Antibody Fv design against a Penicillium digitatum transcription factor domain-containing protein

The target is a transcription factor domain-containing protein from Penicillium digitatum, possibly a single domain of it. The site is a mostly helical surface with aromatic and aliphatic side chains. All structures and effects on binding here are computed estimates, untested by experiment.

Target sequence: MIVSIVSAMMRYCVMAQLHLAESEPQVPNPTFSLEIQTRRRVFWSAYALDRFISWIYHIPNNIIDEHISVEVIHFSITQH

Starting Fv: VH: QVQLQQSGAELVKPGASVKLSCKASGYTSPLSFMNWVRQRPEQGLEWIGWIYPRLGVTQYNEKFKGKATLTTDTSSSTAYMQLSRLTSEDSAVYFCARNDLLERSWYWGQGTLVTVSA VL: DIVMTQSPATLSVTPGDRVSLSCRASQSIRFDLHWYQQKSHESPRLLIKYATILVSGIPSRFSGSGSGSDFTLSINSVEPEDVGVYYCQNEYSPTLTFGAGTKLELK

In silico complex, binder last:
Amino acid sequence: MIVSIVSAMMRYCVMAQLHLAESEPQVPNPTFSLEIQTRRRVFWSAYALDRFISWIYHIPNNIIDEHISVEVIHFSITQH
Amino acid sequence: QVQLQQSGAELVKPGASVKLSCKASGYTSPLSFMNWVRQRPEQGLEWIGWIYPRLGVTQYNEKFKGKATLTTDTSSSTAYMQLSRLTSEDSAVYFCARNDLLERSWYWGQGTLVTVSA
Amino acid sequence: DIVMTQSPATLSVTPGDRVSLSCRASQSIRFDLHWYQQKSHESPRLLIKYATILVSGIPSRFSGSGSGSDFTLSINSVEPEDVGVYYCQNEYSPTLTFGAGTKLELK
């Protein structure tokens, strides 16, 4: 069931602390860190699916914004 | 900021199909959708449907199921709406509009006039 | 589908009037309601998002109130440039329906 899968994805992100800025490796330039950029993309992709499914099914979000400190990634519409 | 550029006006005959385009530029969040809206002469706004470009998932107003088909080409950042079996009732301005549930924003294209005439 | 009912259909005003436009939803849509202004031959312009949030660049004479199923757009001192049609739209349901609109015109 898609609702259960999306909930599990968010739970795994939280268990891996991907929602927390303090969990990221400290590096001189995070923009060029493949690890940090991958972590952020995984979290925000799961976040988007969670919000989408919650919108479609009128159910509560699996994570509230007050618990998120990781930096937001904005996608250029022309980038992949 | 998102900018939407729609294709030019169309003059078509009854029974034909037309494919309208809406090219997006700028930045967006992973939770944004391309909507299409019809406005017939001297009438209100009718929501046709949206497509979620990241997944290709669509939602349609029941009135437009079978009339409109929404697709996207993510490599060119272009959304399409195909209107089939056109009648004079389909003569209208068609807008694309992009909403973003994360950024809490809406952006509108300039509209495309479709005229269906024998 | 959530039906959005706007009233009145037409509102004739004098510049300086305070006016209120009504939008009712057929079920609760919480705060997920947007207001648009559309002038002749233009695309709709977003005025108020999520019932009460004034969009950047929109004059402060516009305000929104309400939640659940009853919503109001207020203009505290109408100006001649405010002539146009005003639409409400739900975003609570994935079926993003509009109201029929309220036409604002000068006496």

Binder residues are marked HC (heavy chain) or LC (light chain) and numbered sequentially along each chain; unmarked residues are the target's. The parent sequence is the best design so far.

Trial 1 pairs HC Y27R in CDR-H1 with LC P94N in CDR-L3. The tyrosine rests against S76 and the proline against I56. The binder ends up with worse predicted binding. No reliable pose emerges, so the cause is unclear.

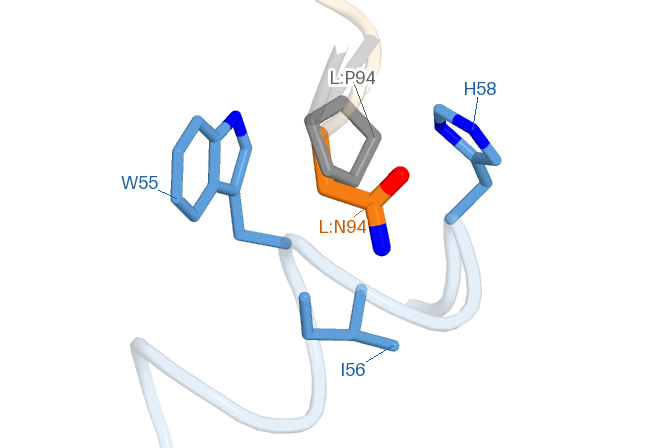
LC P94N overlaid on the parent pose near W55, I56 and H58, with the old side chain gray, the new one orange and target residues blue. In every panel, a dashed line is a polar contact in that particular model; only those that persist from model to model count as bonds in the text.

For trial 2, consider HC T28S and, in CDR-H3, HC L101D. The threonine contacts I77 and shares a backbone hydrogen bond with F75, while the leucine lies against W55. The pair tends to worsen modeled binding and leaves the pose uncertain. A carboxylate may be a poor neighbor for the tryptophan.

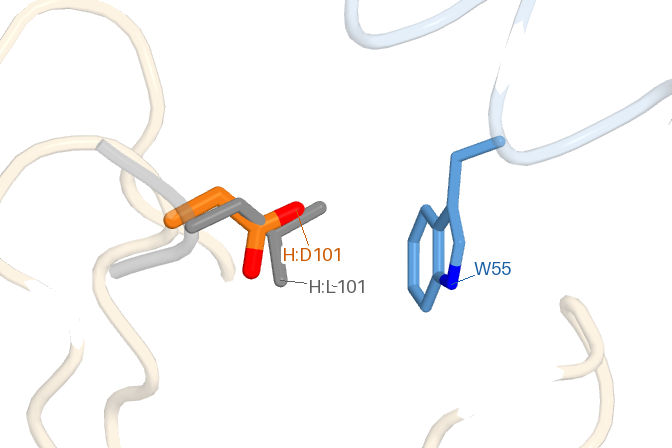
HC L101D overlaid on the parent pose beside W55.

Trial 3 makes HC Y27P and HC E103Y, replacing the tyrosine against S76 and a glutamate hydrogen-bonded to H74. The predicted interface is about as good as the parent's, which is retained. HC P27 only grazes H74 and F75, but HC Y103 keeps the H74 bond, suggesting that it needs no charge.

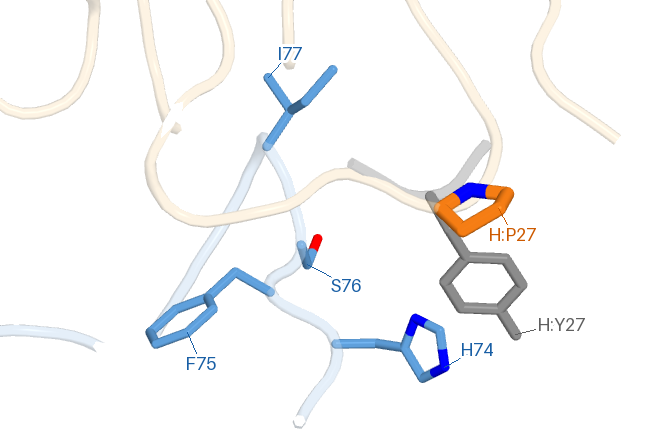
HC Y27P with H74, F75, S76 and I77.

Trial 4 changes CDR-H2 with HC W50N and HC R54T. The tryptophan spans F52, W55 and I56, whereas the arginine just brushes S45 and F75. Under this variant, interaction is predicted to be disfavored. The model settles on no pose, plausibly because asparagine cannot cover so broad a hydrophobic patch.

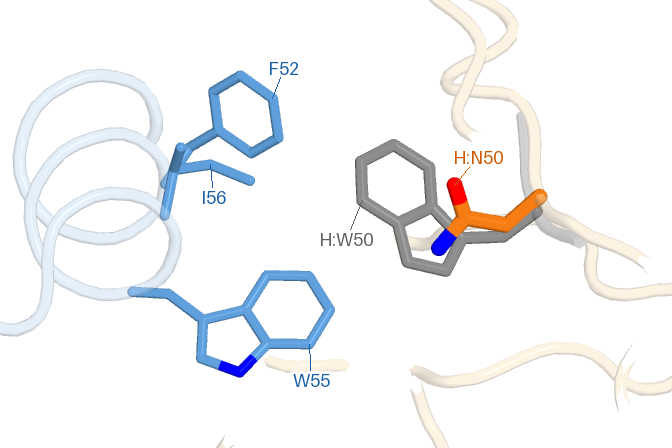
HC W50N overlaid on the parent pose with F52, W55 and I56.

Trial 5 evaluates HC Y52E and LC E91D, at a ring that meets F52 and a glutamate with a backbone hydrogen bond to W55. The result is a looser predicted binder, with no dependable pose. Lost aromatic packing or the shorter acid could be responsible.

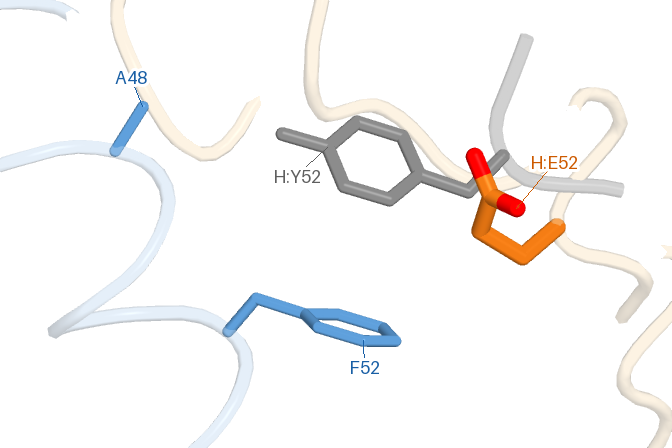
HC Y52E with A48 and F52.

Trial 6 combines HC L31D and LC P94Q. The leucine touches A48, R51 and F52, and the proline touches I56. The binder ends up with far better predicted binding and becomes the parent sequence. HC D31 keeps only A48, while LC Q94 still contacts I56 and hydrogen-bonds to its backbone. HC R54 gains L49 and a bond to the S45 backbone, and HC L101 reaches A48, as some I77 contacts disappear. Glutamine's reach and a closer fit to the helix may both help, but neither replacement is isolated.

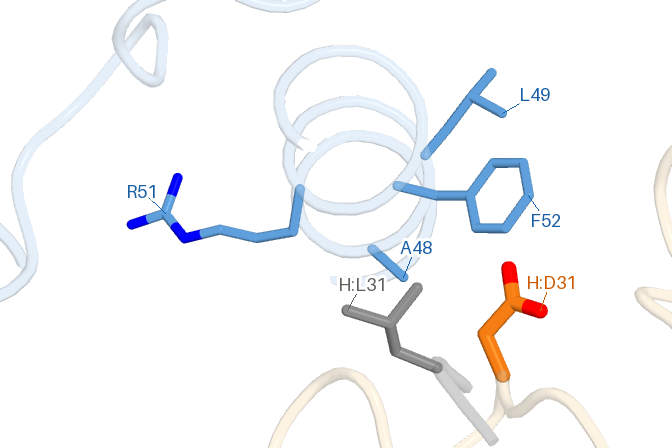
HC L31D with A48, L49, R51 and F52.

For trial 7, consider HC Y52I and LC Y92N, which remove rings lying against F52 and H58 respectively. They are expected to worsen binding greatly, and no trustworthy pose remains. Flat aromatic faces may suit these target rings better than a branched or polar side chain does.

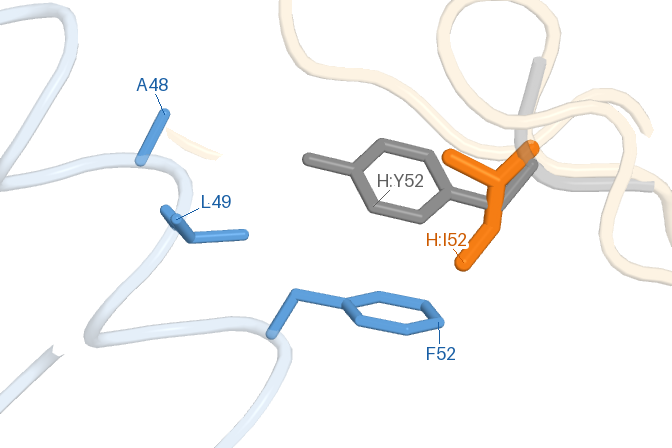
HC Y52I overlaid on the parent pose with A48, L49 and F52.

Trial 8 makes HC S29F and HC L101M. The serine skims I73 and H74, and the leucine now sits against A48 and F52. The predicted interface is far worse than the parent's, with an unresolved pose. Either the added bulk or methionine's unbranched shape might disturb the fit.

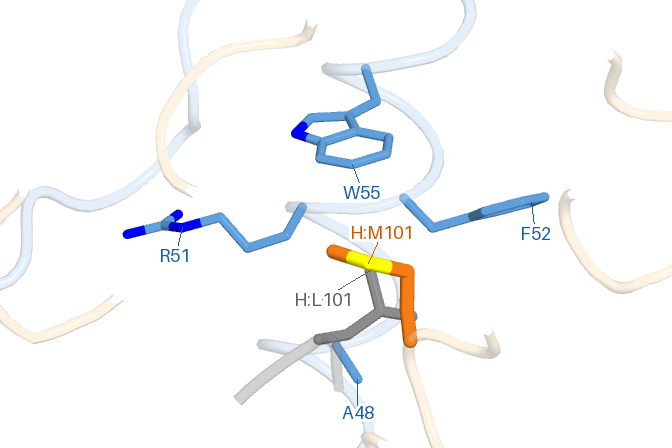
HC L101M with A48, R51, F52 and W55.

Trial 9 replaces the same two residues, with the same parent contacts, using HC S29Y and HC L101M. Modeled interaction is strongly disfavored, again without a reliable pose. Methionine is common to both trials, but so is a ring at HC 29.

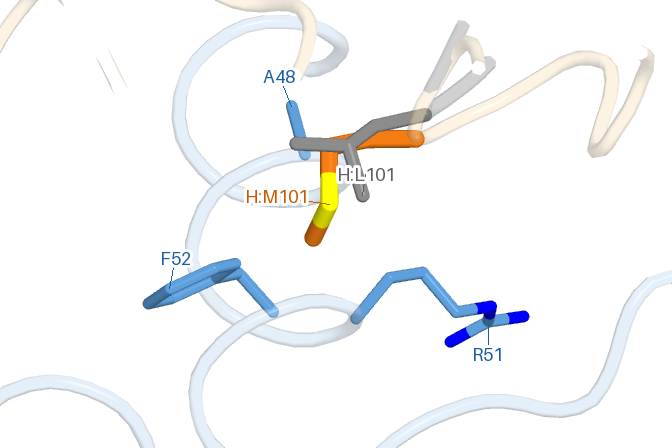
HC L101M overlaid on the parent pose with A48, R51 and F52.

Trial 10 evaluates HC S29Y with HC P30L, changing the serine near I73 and H74 and a proline against F75. The result is a tighter predicted binder and the new parent sequence. Neither new residue holds a steady target contact. CDR-H1 loses its S76 contact and its backbone bonds to F75 and I77, while HC Y27 gains I73 and HC Y52 gains L49. The benefit is probably indirect, through loop shape. Since HC Y29 is tolerated here, methionine becomes the likelier culprit in trial 9.

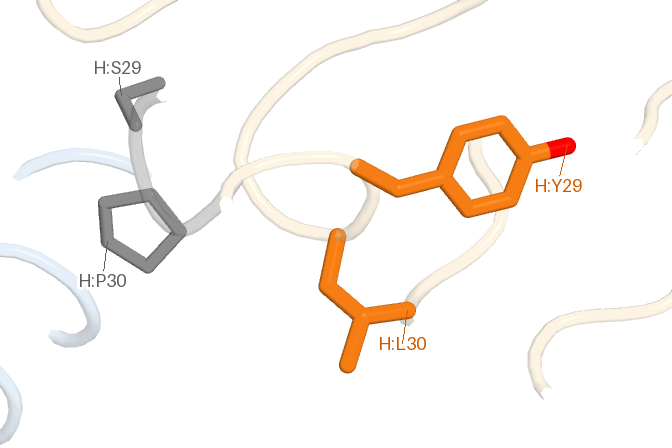
HC P30L and HC S29Y, with the old binder overlaid on the new pose and no target residue close enough to draw.

Trial 11 pairs HC L55V with LC S93L. The leucine contacts L49, and the serine lightly touches W55. The binder ends up with much worse predicted binding and no clear pose. Valine may fall short of L49, or the new leucine may crowd W55.

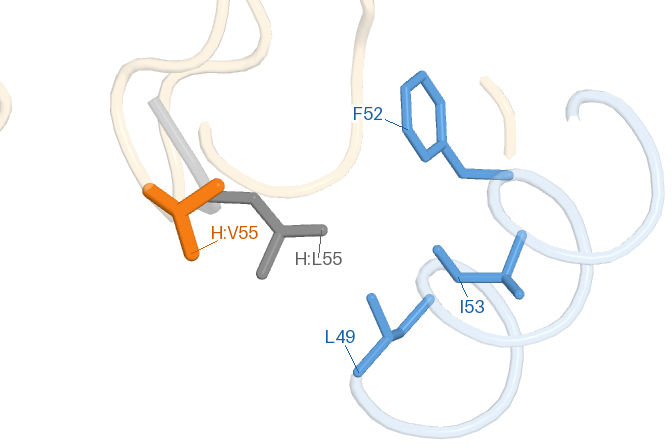
HC L55V overlaid on the parent pose with L49, F52 and I53.

For trial 12, consider LC E91K and LC L96Y. Both old residues lie against W55, and the glutamate also makes its backbone hydrogen bond. Modeled binding worsens sharply and the pose becomes uncertain. Reversed charge or extra bulk could disrupt the space around the tryptophan.

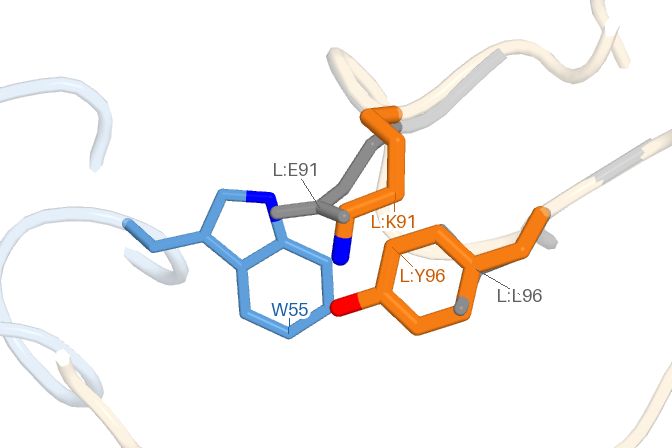
LC E91K and LC L96Y overlaid on the parent pose around W55.

Trial 13 makes HC Y27Q and HC Y52Q. The first tyrosine now contacts R41, I73 and F75, and the second L49 and F52. The predicted interface is far poorer than the parent's, with no dependable pose. Glutamine probably cannot supply the packing of these rings.

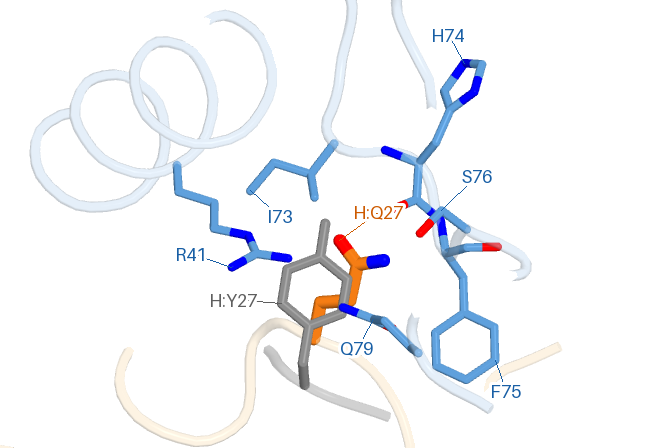
HC Y27Q overlaid on the parent pose with R41, I73, H74, F75, S76 and Q79.

Trial 14 introduces HC Y52R and HC R54Y. Both old residues touch L49, and the tyrosine also meets F52. Interaction is predicted to be heavily disfavored, and no pose is established. The exchange preserves composition, so the ring's placement seems to matter.

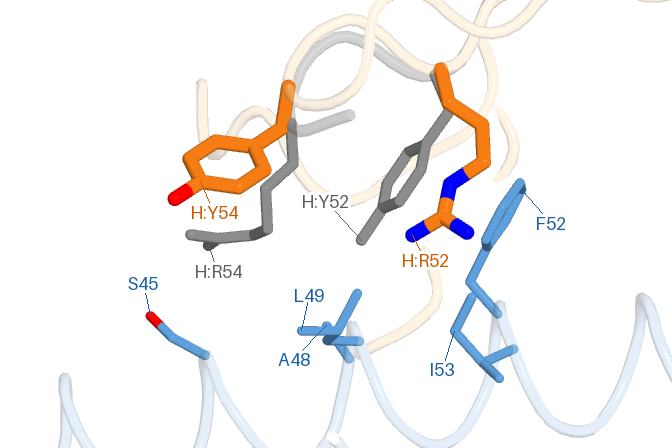
HC Y52R and HC R54Y overlaid on the parent pose with S45, A48, L49, F52 and I53.

Trial 15 evaluates HC Y27E and HC L101N, replacing the ring against R41, I73 and F75 and the leucine against A48 and F52. The result is a much looser predicted binder. HC E27 forms a salt bridge with R41, and HC N101 still touches A48 and hydrogen-bonds to its backbone. These polar gains apparently fail to repay the packing lost at I73, F75 and F52.

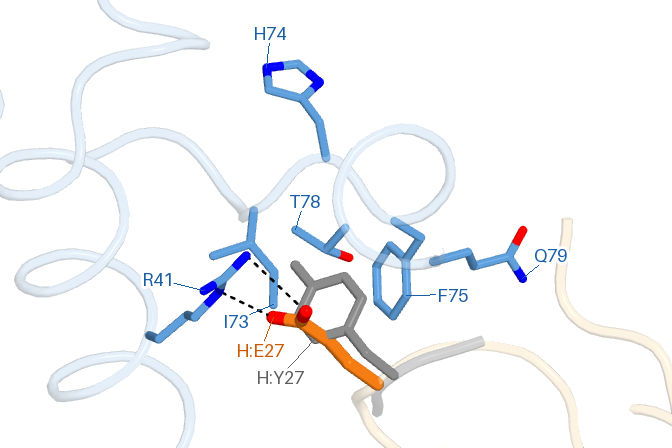
HC Y27E with R41, I73, H74, F75, T78 and Q79.

Trial 16 combines HC D31N and HC L102I. The aspartate touches A48, and the leucine W44, Y47 and A48. The binder ends up with better predicted binding and becomes the parent sequence. HC N31 stays on A48 and HC I102 keeps only W44, while HC L55 gains F52 and HC L101 gains R51. Removing a charge beside A48 or reshaping CDR-H3 may let these neighbors settle closer.

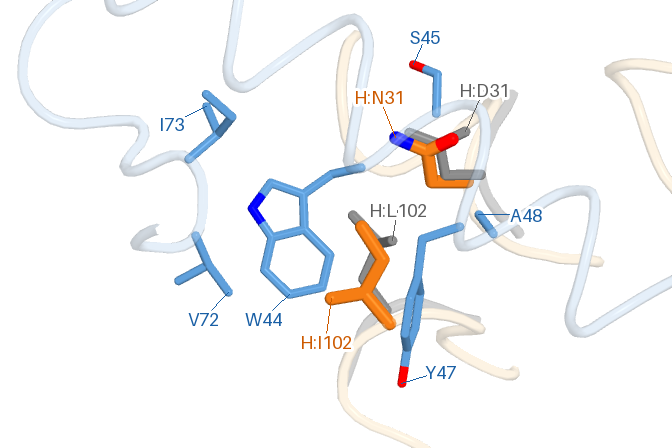
HC L102I and HC D31N with W44, S45, Y47, A48, V72 and I73.

For trial 17, consider HC N31F and HC I102L, at residues touching A48 and W44 respectively. They are expected to worsen binding greatly, leaving no reliable pose. The trial 10 design accommodates HC L102 and differs only at HC 31, which implicates phenylalanine, probably too bulky beside A48.

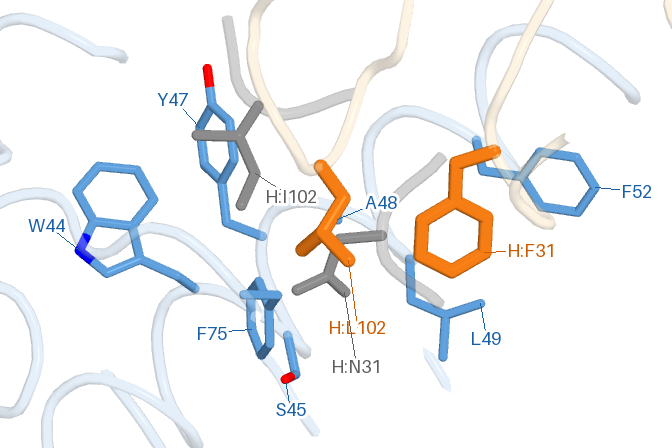
HC I102L and HC N31F with W44, S45, Y47, A48, L49, F52 and F75.

The best design is that of trial 16, carrying HC S29Y, HC P30L, HC L31N, HC L102I and LC P94Q. It is predicted to bind far better than the starting Fv, and its interface is modeled with confidence.

Final Fv: VH: QVQLQQSGAELVKPGASVKLSCKASGYTYLNSFMNWVRQRPEQGLEWIGWIYPRLGVTQYNEKFKGKATLTTDTSSSTAYMQLSRLTSEDSAVYFCARNDLIERSWYWGQGTLVTVSA VL: DIVMTQSPATLSVTPGDRVSLSCRASQSIRFDLHWYQQKSHESPRLLIKYATILVSGIPSRFSGSGSGSDFTLSINSVEPEDVGVYYCQNEYSQTLTFGAGTKLELK

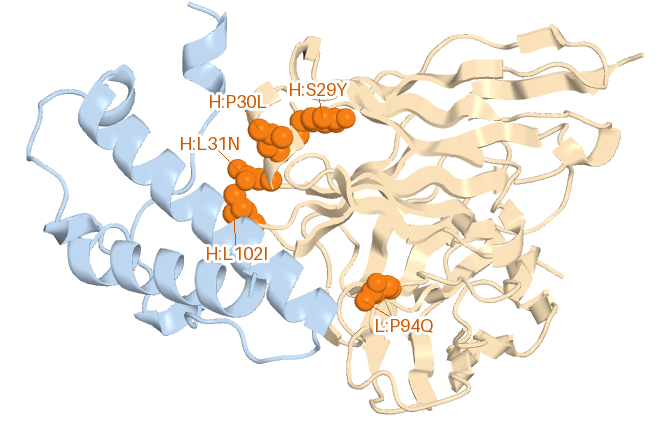
The whole final complex, with the target pale blue, the binder pale orange and side chains that differ from the start as orange spheres.

The predictions favor hydrophobic coverage of L49, F52, W55 and I56, with aromatic rings at HC 33, HC 50 and HC 52, leucines at HC 55, HC 101 and LC 96, and valine at HC 57. Around this core they favor HC Y27 against R41, I73 and F75, a compact polar residue at HC 31 beside A48, and HC I102 against W44. On the light chain, LC E91 holds W55, LC Y92 meets H58, and LC Q94 bonds to the I56 backbone. Because replacements come in pairs, most of these preferences are inferred. The models argue against bulk at HC 31, crowding around W55, replacing HC Y52 or HC L101, and trading hydrophobic packing for polar bonds, even a salt bridge.